# A helical minibinder against a DUF982 protein

Our target was a DUF982 domain-containing protein from Mesorhizobium sp., possibly just one domain of it: MKVGSFSHPIHVFVGLGFPYEISSVMEACQVLDEWSGSRTSIHAATSAACRSALAGKTDVESARLAFEAFALAQGILAPDALQAGDEQSDRFSVSVN

Our starting design was an 86-residue minibinder: MREDEEEEETAKRLKRILKRMLRQFRRAIRRSSDSNSEIEEEIKEIEEEVDELEGLAKSGEMSLRTFLYRLIPLIIKLIEYIIKRS

Structure prediction before any mutation:
């Protein structure tokens, strides 16, 4: 339906104090384009994968996995178990990785 | 300390993501009529290297920090192959 919709959203910490949901290739591209951290080789590769998926050349799931790897490598990927076990920090998600 | 625990969890998650990417790429290859044996061989080499690195990390012969740093270039290479095949 929507172009580049992820099969499963990825939650990332981008300085808002809570996990931000990324549910499409377009949203992933926006995060990558606005990236203020180090623009390393994984940033470049992930950006290319997401743009390729927007162009319809690469499958969306591969772009989603590339973005998930980028977010994890940069320490911004929200952990799967963070929300349920820590009520003291539920006002927004806090993750050290 | 605490950084070591974070590195261990990060390495495990990154390895899981990489293995999912390999599975996704192999699925795409099976559906494609444009099979490139050079790319397939390079992907097989990535799979073998991930398995070797995992073994070294589990045995303690490789630190988790080193394991993490070795996975990042492999992920970049795989992303580039995925784009190239597209």
């Amino acid at each position: 339906m929507k172009v580049g919709s992820f099969s499963h959203p990825i939650h990332v910490f981008v300085g808002l104090g809570f996990p931000y949901e990324i549910s499409s290739v377009m949203e992933a591209c926006q995060v990558l384009d606005e990236w203020s951290g180090s623009r390393t080789s994984i940033h470049a590769a992930t950006s290319a994968a997401c743009r390729s998926a927007l162009a319809g050349k690469t499958d969306v799931e591969s772009a989603r996995l590339a973005f998930e790897a980028f977010a994890l490598a940069q320490g911004i990927l929200a952990p799967d178990a963070l929300q349920a076990g820590d009520e003291q920090s539920d006002r927004f998600s806090v993750s050290v990785n | 300390m605490r950084e070591d625990e974070e590195e261990e969890e990060t390495a495990k998650r990154l390895k899981r993501i990489l293995k999912r990417m390999l599975r996704q790429f192999r699925r795409a290859i099976r559906r494609s009529s444009d099979s490139n044996s050079e790319i397939e061989e390079e992907i097989k080499e990535i799979e073998e290297e991930v398995d070797e690195l995992e073994g070294l990390a589990k045995s303690g012969e490789m630190s988790l920090r080193t394991f993490l740093y070795r996975l990042i270039p492999l992920i970049i290479k795989l992303i580039e192959y995925i784009i190239k095949r597209s």

Let's begin with the site, which lay mostly on two target helices. One offered S41, I42 and the small alanines A45, A48 and A49. The other offered a largely hydrophobic stretch of L65, A66, A69 and L72, with polar E61, S62 and E68 alongside. Target loops bordered them, one carrying K57, T58 and D59, another L77, A78 and P79.

The binder laid its helix 1, from T10 to Q24, along the target's E61 to L72 stretch. Isoleucines from binder helix 3 reached both target helices, and the binder's terminal S86 met the loop at target K57 and T58.

Nothing here was measured: the structures were computed, and every verdict on binding was inferred from them. In each round, a script made swaps in the best binder so far, which I'll call the template.

## The two contact helices

Round 1 was R13E/I17S/Q24Y, and my read of the prediction was a probable loss in affinity. Binder R13 had rested on target L77 and hydrogen-bonded to the backbone of A78, whereas glutamate only grazed L72. Serine at 17 just brushed target E68 and A69, which isoleucine had covered. Tyrosine at 24 left target E61 to lie against S62 and L65 and hydrogen-bond to D59. Thinner contact along helix 1 may have outweighed that new bond, but the swaps could not be judged separately.

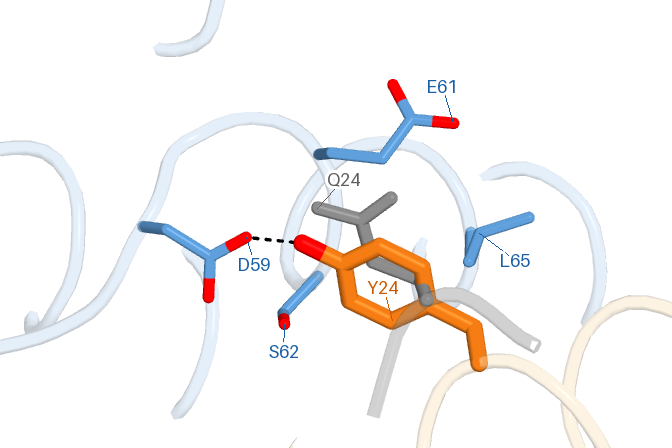
Q24Y beside target D59, E61, S62 and L65, with the old side chain gray, the new one orange and target residues blue. The close-ups each come from a single predicted structure, whose polar contacts are dashed; the description keeps to bonds found in a majority of the models.

In round 2, I83E rendered the binder less potent in the model. Isoleucine had covered target A48 and A49, while glutamate kept only A48, and binder S86 lost its hold on target T58. Alanine methyl groups offer a carboxylate nothing in return for the water it sheds, so the charge was probably a poor match here.

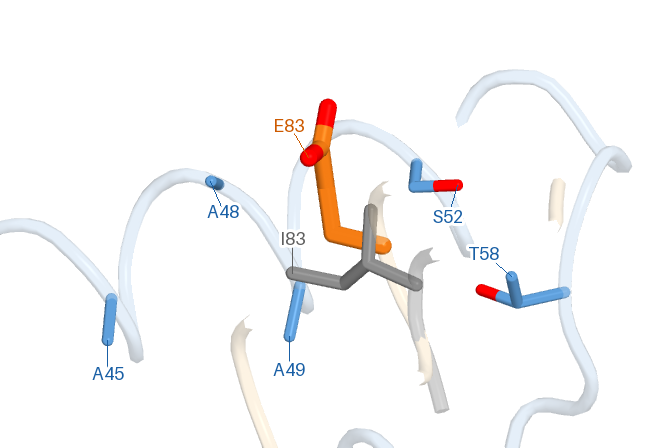
I83E beside target A45, A48, A49, S52 and T58.

With I17F/I76T/I83V in round 3, the binder was predicted to bind less readily. Phenylalanine at 17 added target L65 and L72 to its neighbours, and the smaller residues at 76 and 83 kept their partners. But the whole binder shifted, and its R13, R20 and Q24 came away from target L77, L65 and E61, respectively. Perhaps the ring needed room that the original pose lacked, though any of the swaps could have contributed.

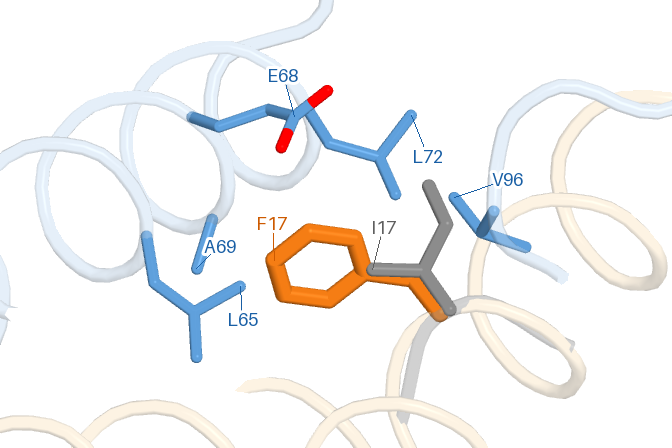
I17F beside target L65, E68, A69 and L72, with the old binder laid onto the new pose.

Round 4 set R13W/M21Y/Q24N against the template, and the template was the better predicted binder by a wide margin. Binder R13, M21 and Q24 had touched target L77, L65 and E61, but the variant could not be placed reliably, so there were no new contacts to read. Two bulky aromatics on one helix face may have crowded the interface. That remained a guess.

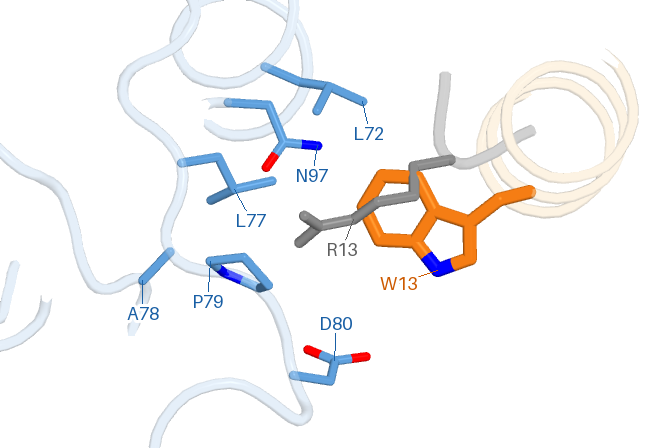
R13W near target L72, L77, A78, P79 and D80, with the variant laid onto the earlier design's pose.

## Helix 1 and the binder's loops

Round 5 brought R2P, and I read the prediction as no real difference. Neither residue made lasting contact with the target. Proline can disrupt a helix, but this position lay in the binder's opening loop, where its rigid backbone presumably cost little.

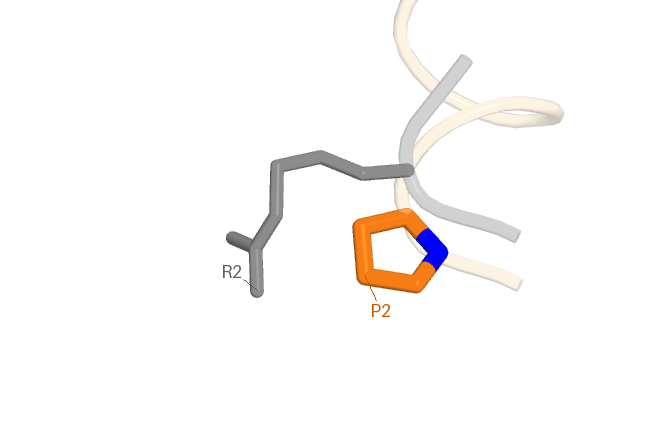
R2P, with no target residue close enough to be drawn.

In round 6, M21L/Q24N/D34N left the modelled potency about where it was. Leucine at 21 kept methionine's contact with target L65 and added S62. Asparagine at 24 hydrogen-bonded to target D59 and S62, where glutamine had leaned on E61. Binder position 34 stayed clear of the target. A level result like this could mean that each swap was neutral, or that their effects cancelled.

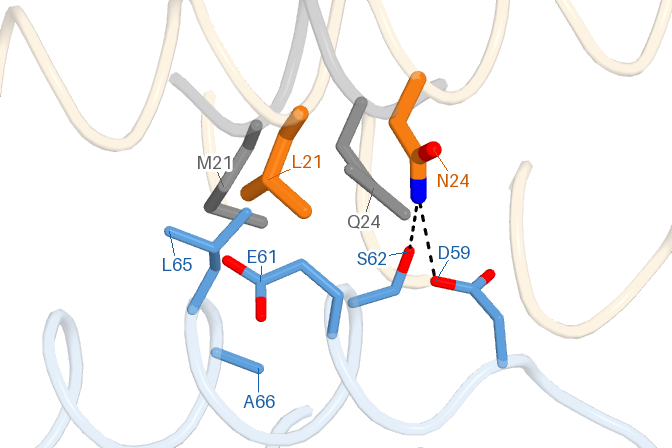
Q24N and M21L beside target D59, E61, S62, L65 and A66.

After E6K in round 7, the binder was expected to bind much as before. The swap reversed a charge early in helix 1, but neither glutamate nor lysine had a consistent partner on the target, which probably explains the indifference.

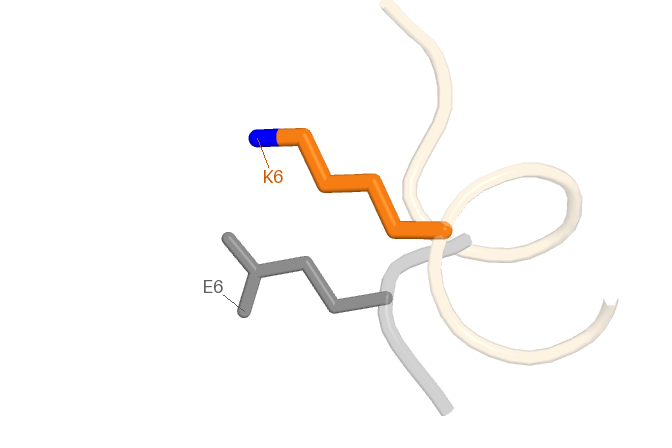
E6K, with the old binder laid onto the new pose and no target residue close enough to be drawn.

Round 8 compared E9K/R13D/R20M with the template, and neither emerged as the better predicted binder. Binder position 9 stayed out of the interface. Aspartate at 13 gave up target L77 and the A78 backbone bond, settling against L72. Methionine at 20 lay on target L65 as arginine had, suggesting that this contact used the side chain's hydrocarbon stem more than its charge.

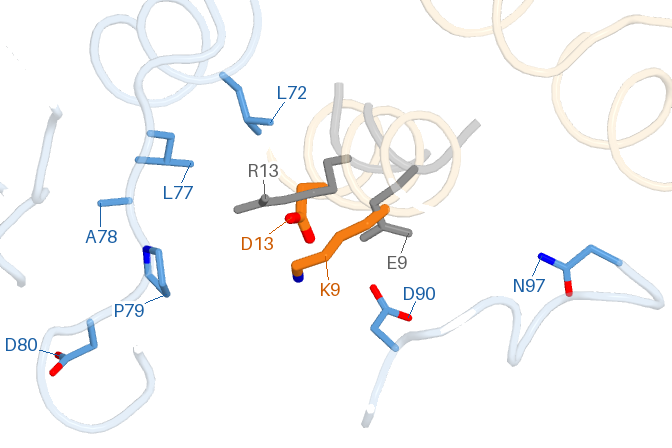
R13D and E9K, with target L72, L77, A78, P79 and D80 among the residues drawn.

## The hydrophobic patch and its edges

My read on I79T, in round 9, was that predicted affinity hardly moved. Isoleucine had bridged target A45 and A66, one on each helix. Threonine, also branched but smaller and more polar, held only A45. Meanwhile binder M21 picked up target A66, which may have made up for the loss.

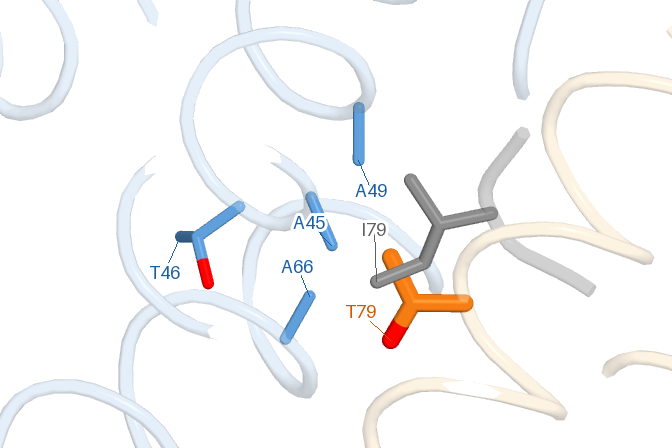
I79T beside target A45, T46, A49 and A66.

In round 10, R20I made the binder neither more nor less potent in the model. Isoleucine took over arginine's contact with target L65, although binder R13 slipped off target L77 and binder Q24 off E61. As with methionine, a nonpolar surface seemed to be enough at position 20.

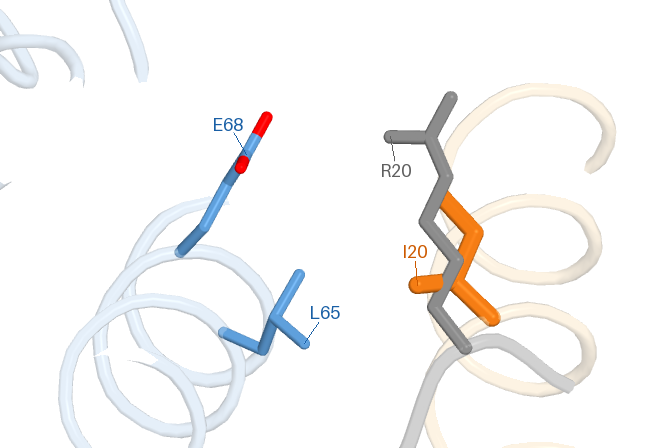
R20I beside target L65 and E68.

Carrying I76L/I82Q/S86W in round 11, the binder was predicted to engage the target less readily. Leucine at 76 still met target S41 and I42. Glutamine at 82, however, only skimmed target T58 and S62, where isoleucine had sat against S62. Tryptophan at 86 lost serine's hydrogen bonds to target T58 and the K57 backbone, and found no replacement. I suspect this loosened end of the binder, though no swap was isolated.

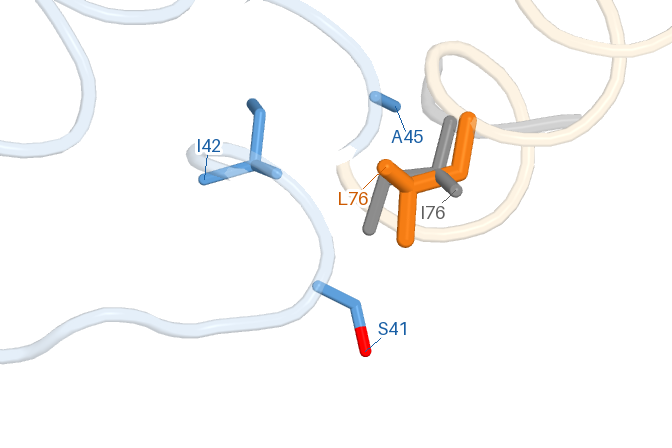
I76L beside target S41, I42 and A45.

Between the template and R13Q, in round 12, the prediction favored neither. Glutamine rested on target L72 and let go of L77 and the A78 backbone. Because this swap came alone, it was good evidence that the arginine's reach into that target loop was dispensable.

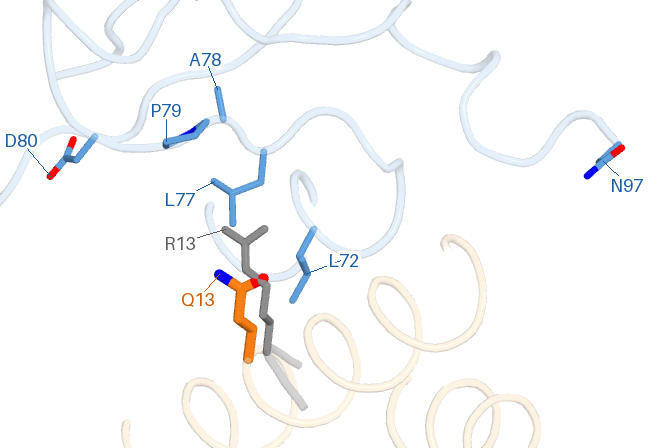
R13Q beside target L72, L77, A78, P79 and D80.

Round 13 was E9T/L14A/I79M, which I read as a likely drop in computed affinity. Binder position 9 again stayed off the target, and methionine at 79 preserved the contacts with target A45 and A66. Binder L14 had covered target A69 and L72, but alanine scarcely reached L72. Binder S86 also came away from target T58. Stripping a leucine from a hydrophobic patch is a plausible cause, though its companions could share the blame.

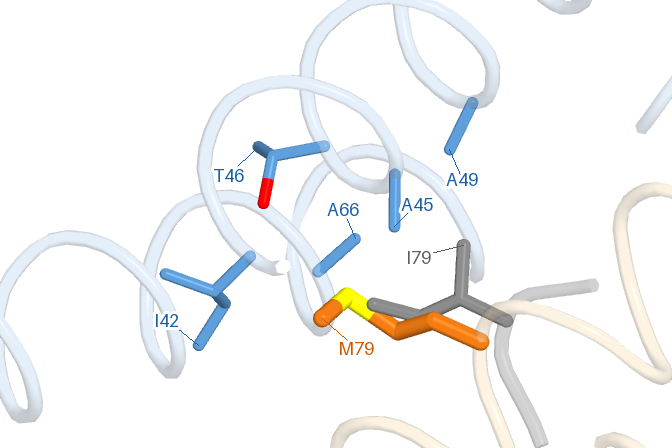
I79M beside target I42, A45, T46, A49 and A66.

With E6K/R13K/I17S in round 14, the binder was modelled to bind about as before, yet in a different pose. The new lysines held no target residue, and serine at 17 left target E68 and A69 to brush D80. Binder L14 lost target L72, and binder R20 and M21 lost L65. In exchange, M21 met target E68, while binder R20 and R31 formed salt bridges with target D80 and D59, respectively. Those charge pairs may have offset the lost packing. The starting design remained the template.

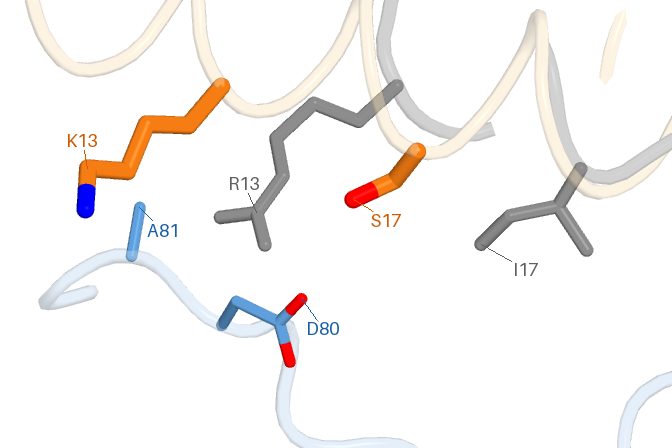
R13K and I17S with target D80 and A81, the old binder laid onto the new pose.

## The D59 and S62 corner, and the face of helix 3

In round 15, of the template and the Q24N variant, the better predicted binder was the variant. Glutamine had simply rested against target E61. Asparagine, one methylene shorter, hydrogen-bonded to target D59 and S62. Its amide can both donate and accept hydrogen bonds, and the shorter tether apparently placed it well for that carboxylate and hydroxyl. The same swap had appeared in rounds 4 and 6, where its companions presumably masked the benefit. Q24N joined the template.

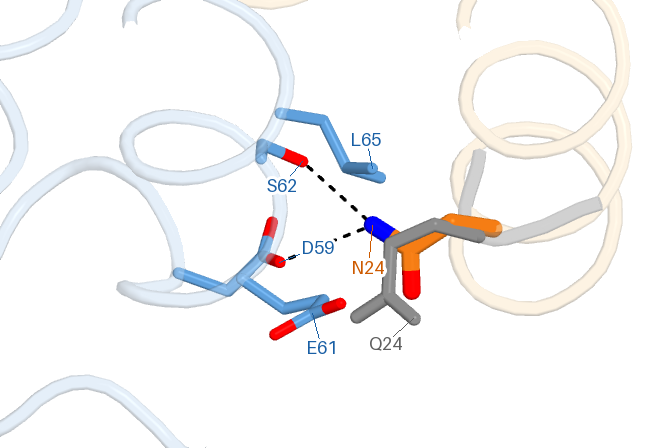
Q24N beside target D59, E61, S62 and L65.

Round 16 tried M21L on that new template, and my read was a probable loss in predicted affinity. Methionine had lain against target L65, and leucine touched both L65 and S62, so the contacts alone did not explain the result. Perhaps a branched side chain fitted less comfortably than a flexible one. The outcome did suggest that M21L had cancelled the gain from Q24N in round 6.

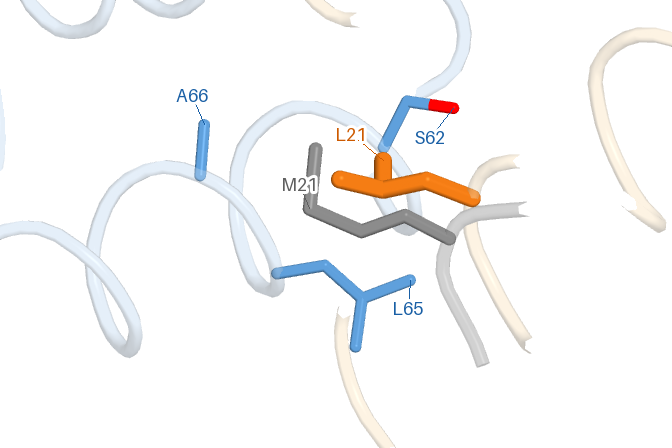
M21L beside target S62, L65 and A66.

In round 17, E3R/I39V/I83V rendered the binder more potent in the model. Binder positions 3, in helix 1, and 39, in helix 2, had no regular target partners before or after. Valine at 83 kept target A49 and released A48, staying nonpolar where glutamate had brought a charge. The contacts gave no clear reason for the gain, and I83V had also been part of the weaker variant in round 3, so I can't credit any one swap. All three were carried forward.

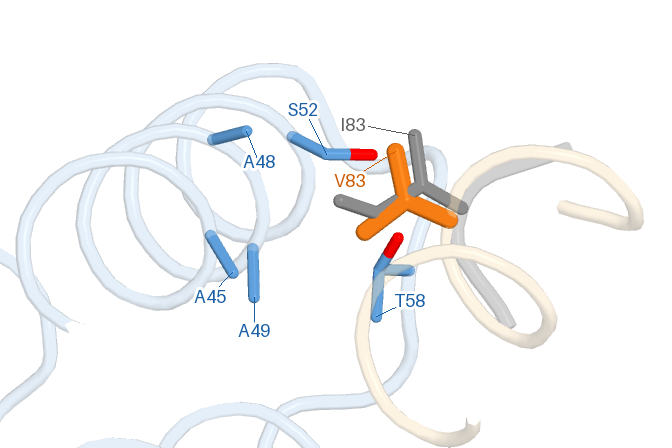
I83V beside target A45, A48, A49, S52 and T58.

Round 18 applied M21L to the updated template, and the binder was predicted to bind less readily. Leucine again added target S62 to methionine's L65 contact. This time binder N24 lost its hydrogen bond to target D59 and its contact with E61, and binder T10 left target L72. Leucine sat one helical turn from N24 and may have disturbed its seating, although no such loss had shown up in round 16.

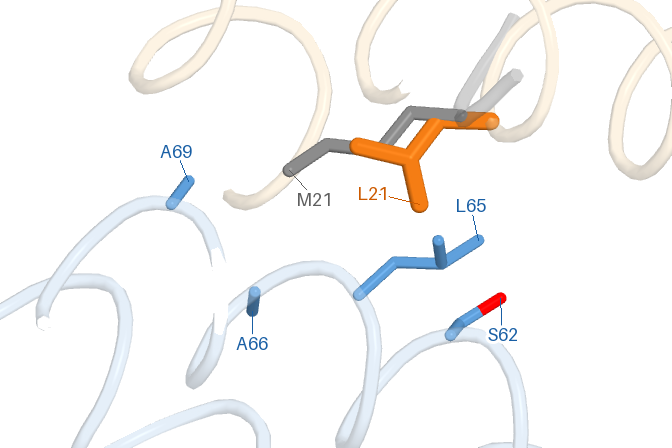
M21L beside target S62, L65, A66 and A69.

Round 19 weighed I76V against the template, and neither was the better predicted binder. Valine, one carbon smaller, met target S41 and I42 just as isoleucine had, so the extra carbon seemed to matter little. The template kept its isoleucine.

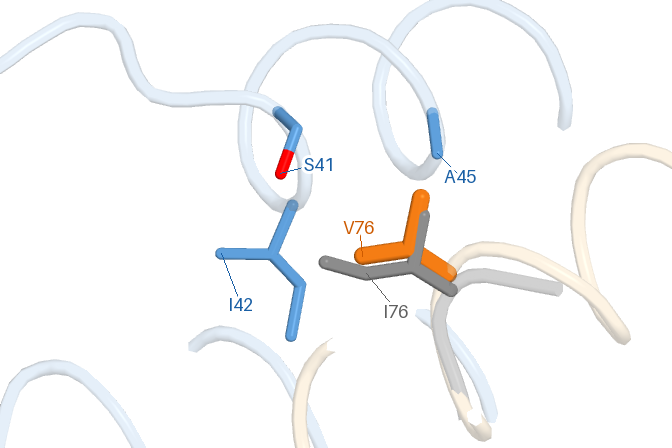
I76V beside target S41, I42 and A45.

## What this target wants

The best design overall came from round 17 and differed from the start by E3R/Q24N/I39V/I83V: MRRDEEEEETAKRLKRILKRMLRNFRRAIRRSSDSNSEVEEEIKEIEEEVDELEGLAKSGEMSLRTFLYRLIPLIIKLIEYIVKRS

It was predicted to bind far better than the starting design, with a confidently modelled interface that also included a salt bridge between binder R13 and target D80.

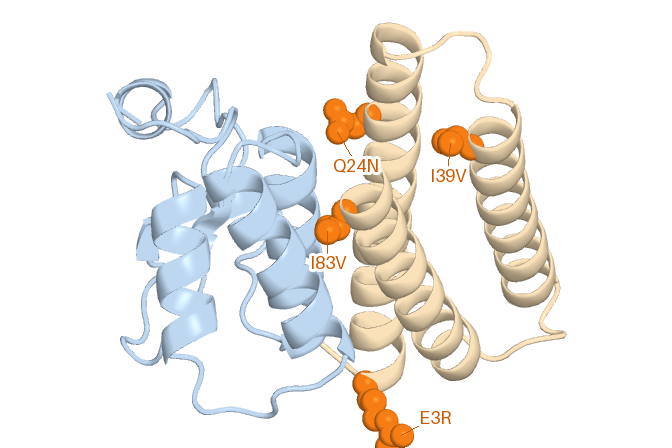
The whole final complex, with the target pale blue, the binder pale orange and the side chains that differ from the start as orange spheres.

So what should you take away? The predictions favored a hydrophobic face of medium-sized side chains, with binder L14, I17 and M21 over target L65, A69 and L72, and binder I75, I76, I79 and V83 over target A69, I42, A45, A66 and A49. At the edge, they favored small polar residues. Asparagine at binder position 24, bonding to target D59 and S62, was the only swap shown to help by itself. Serine at 86, bonding to target T58, also looked worth keeping, on less direct evidence.

The models allowed some freedom, accepting glutamine at binder position 13, isoleucine at 20, valine at 76 and threonine at 79. They argued most clearly against leucine in place of methionine at 21, and against glutamate at 83, facing the target's alanines. With less certainty, since these swaps only came in groups, they favored keeping bulky aromatics off the contact face, and keeping substantial nonpolar side chains at binder positions 14 and 82.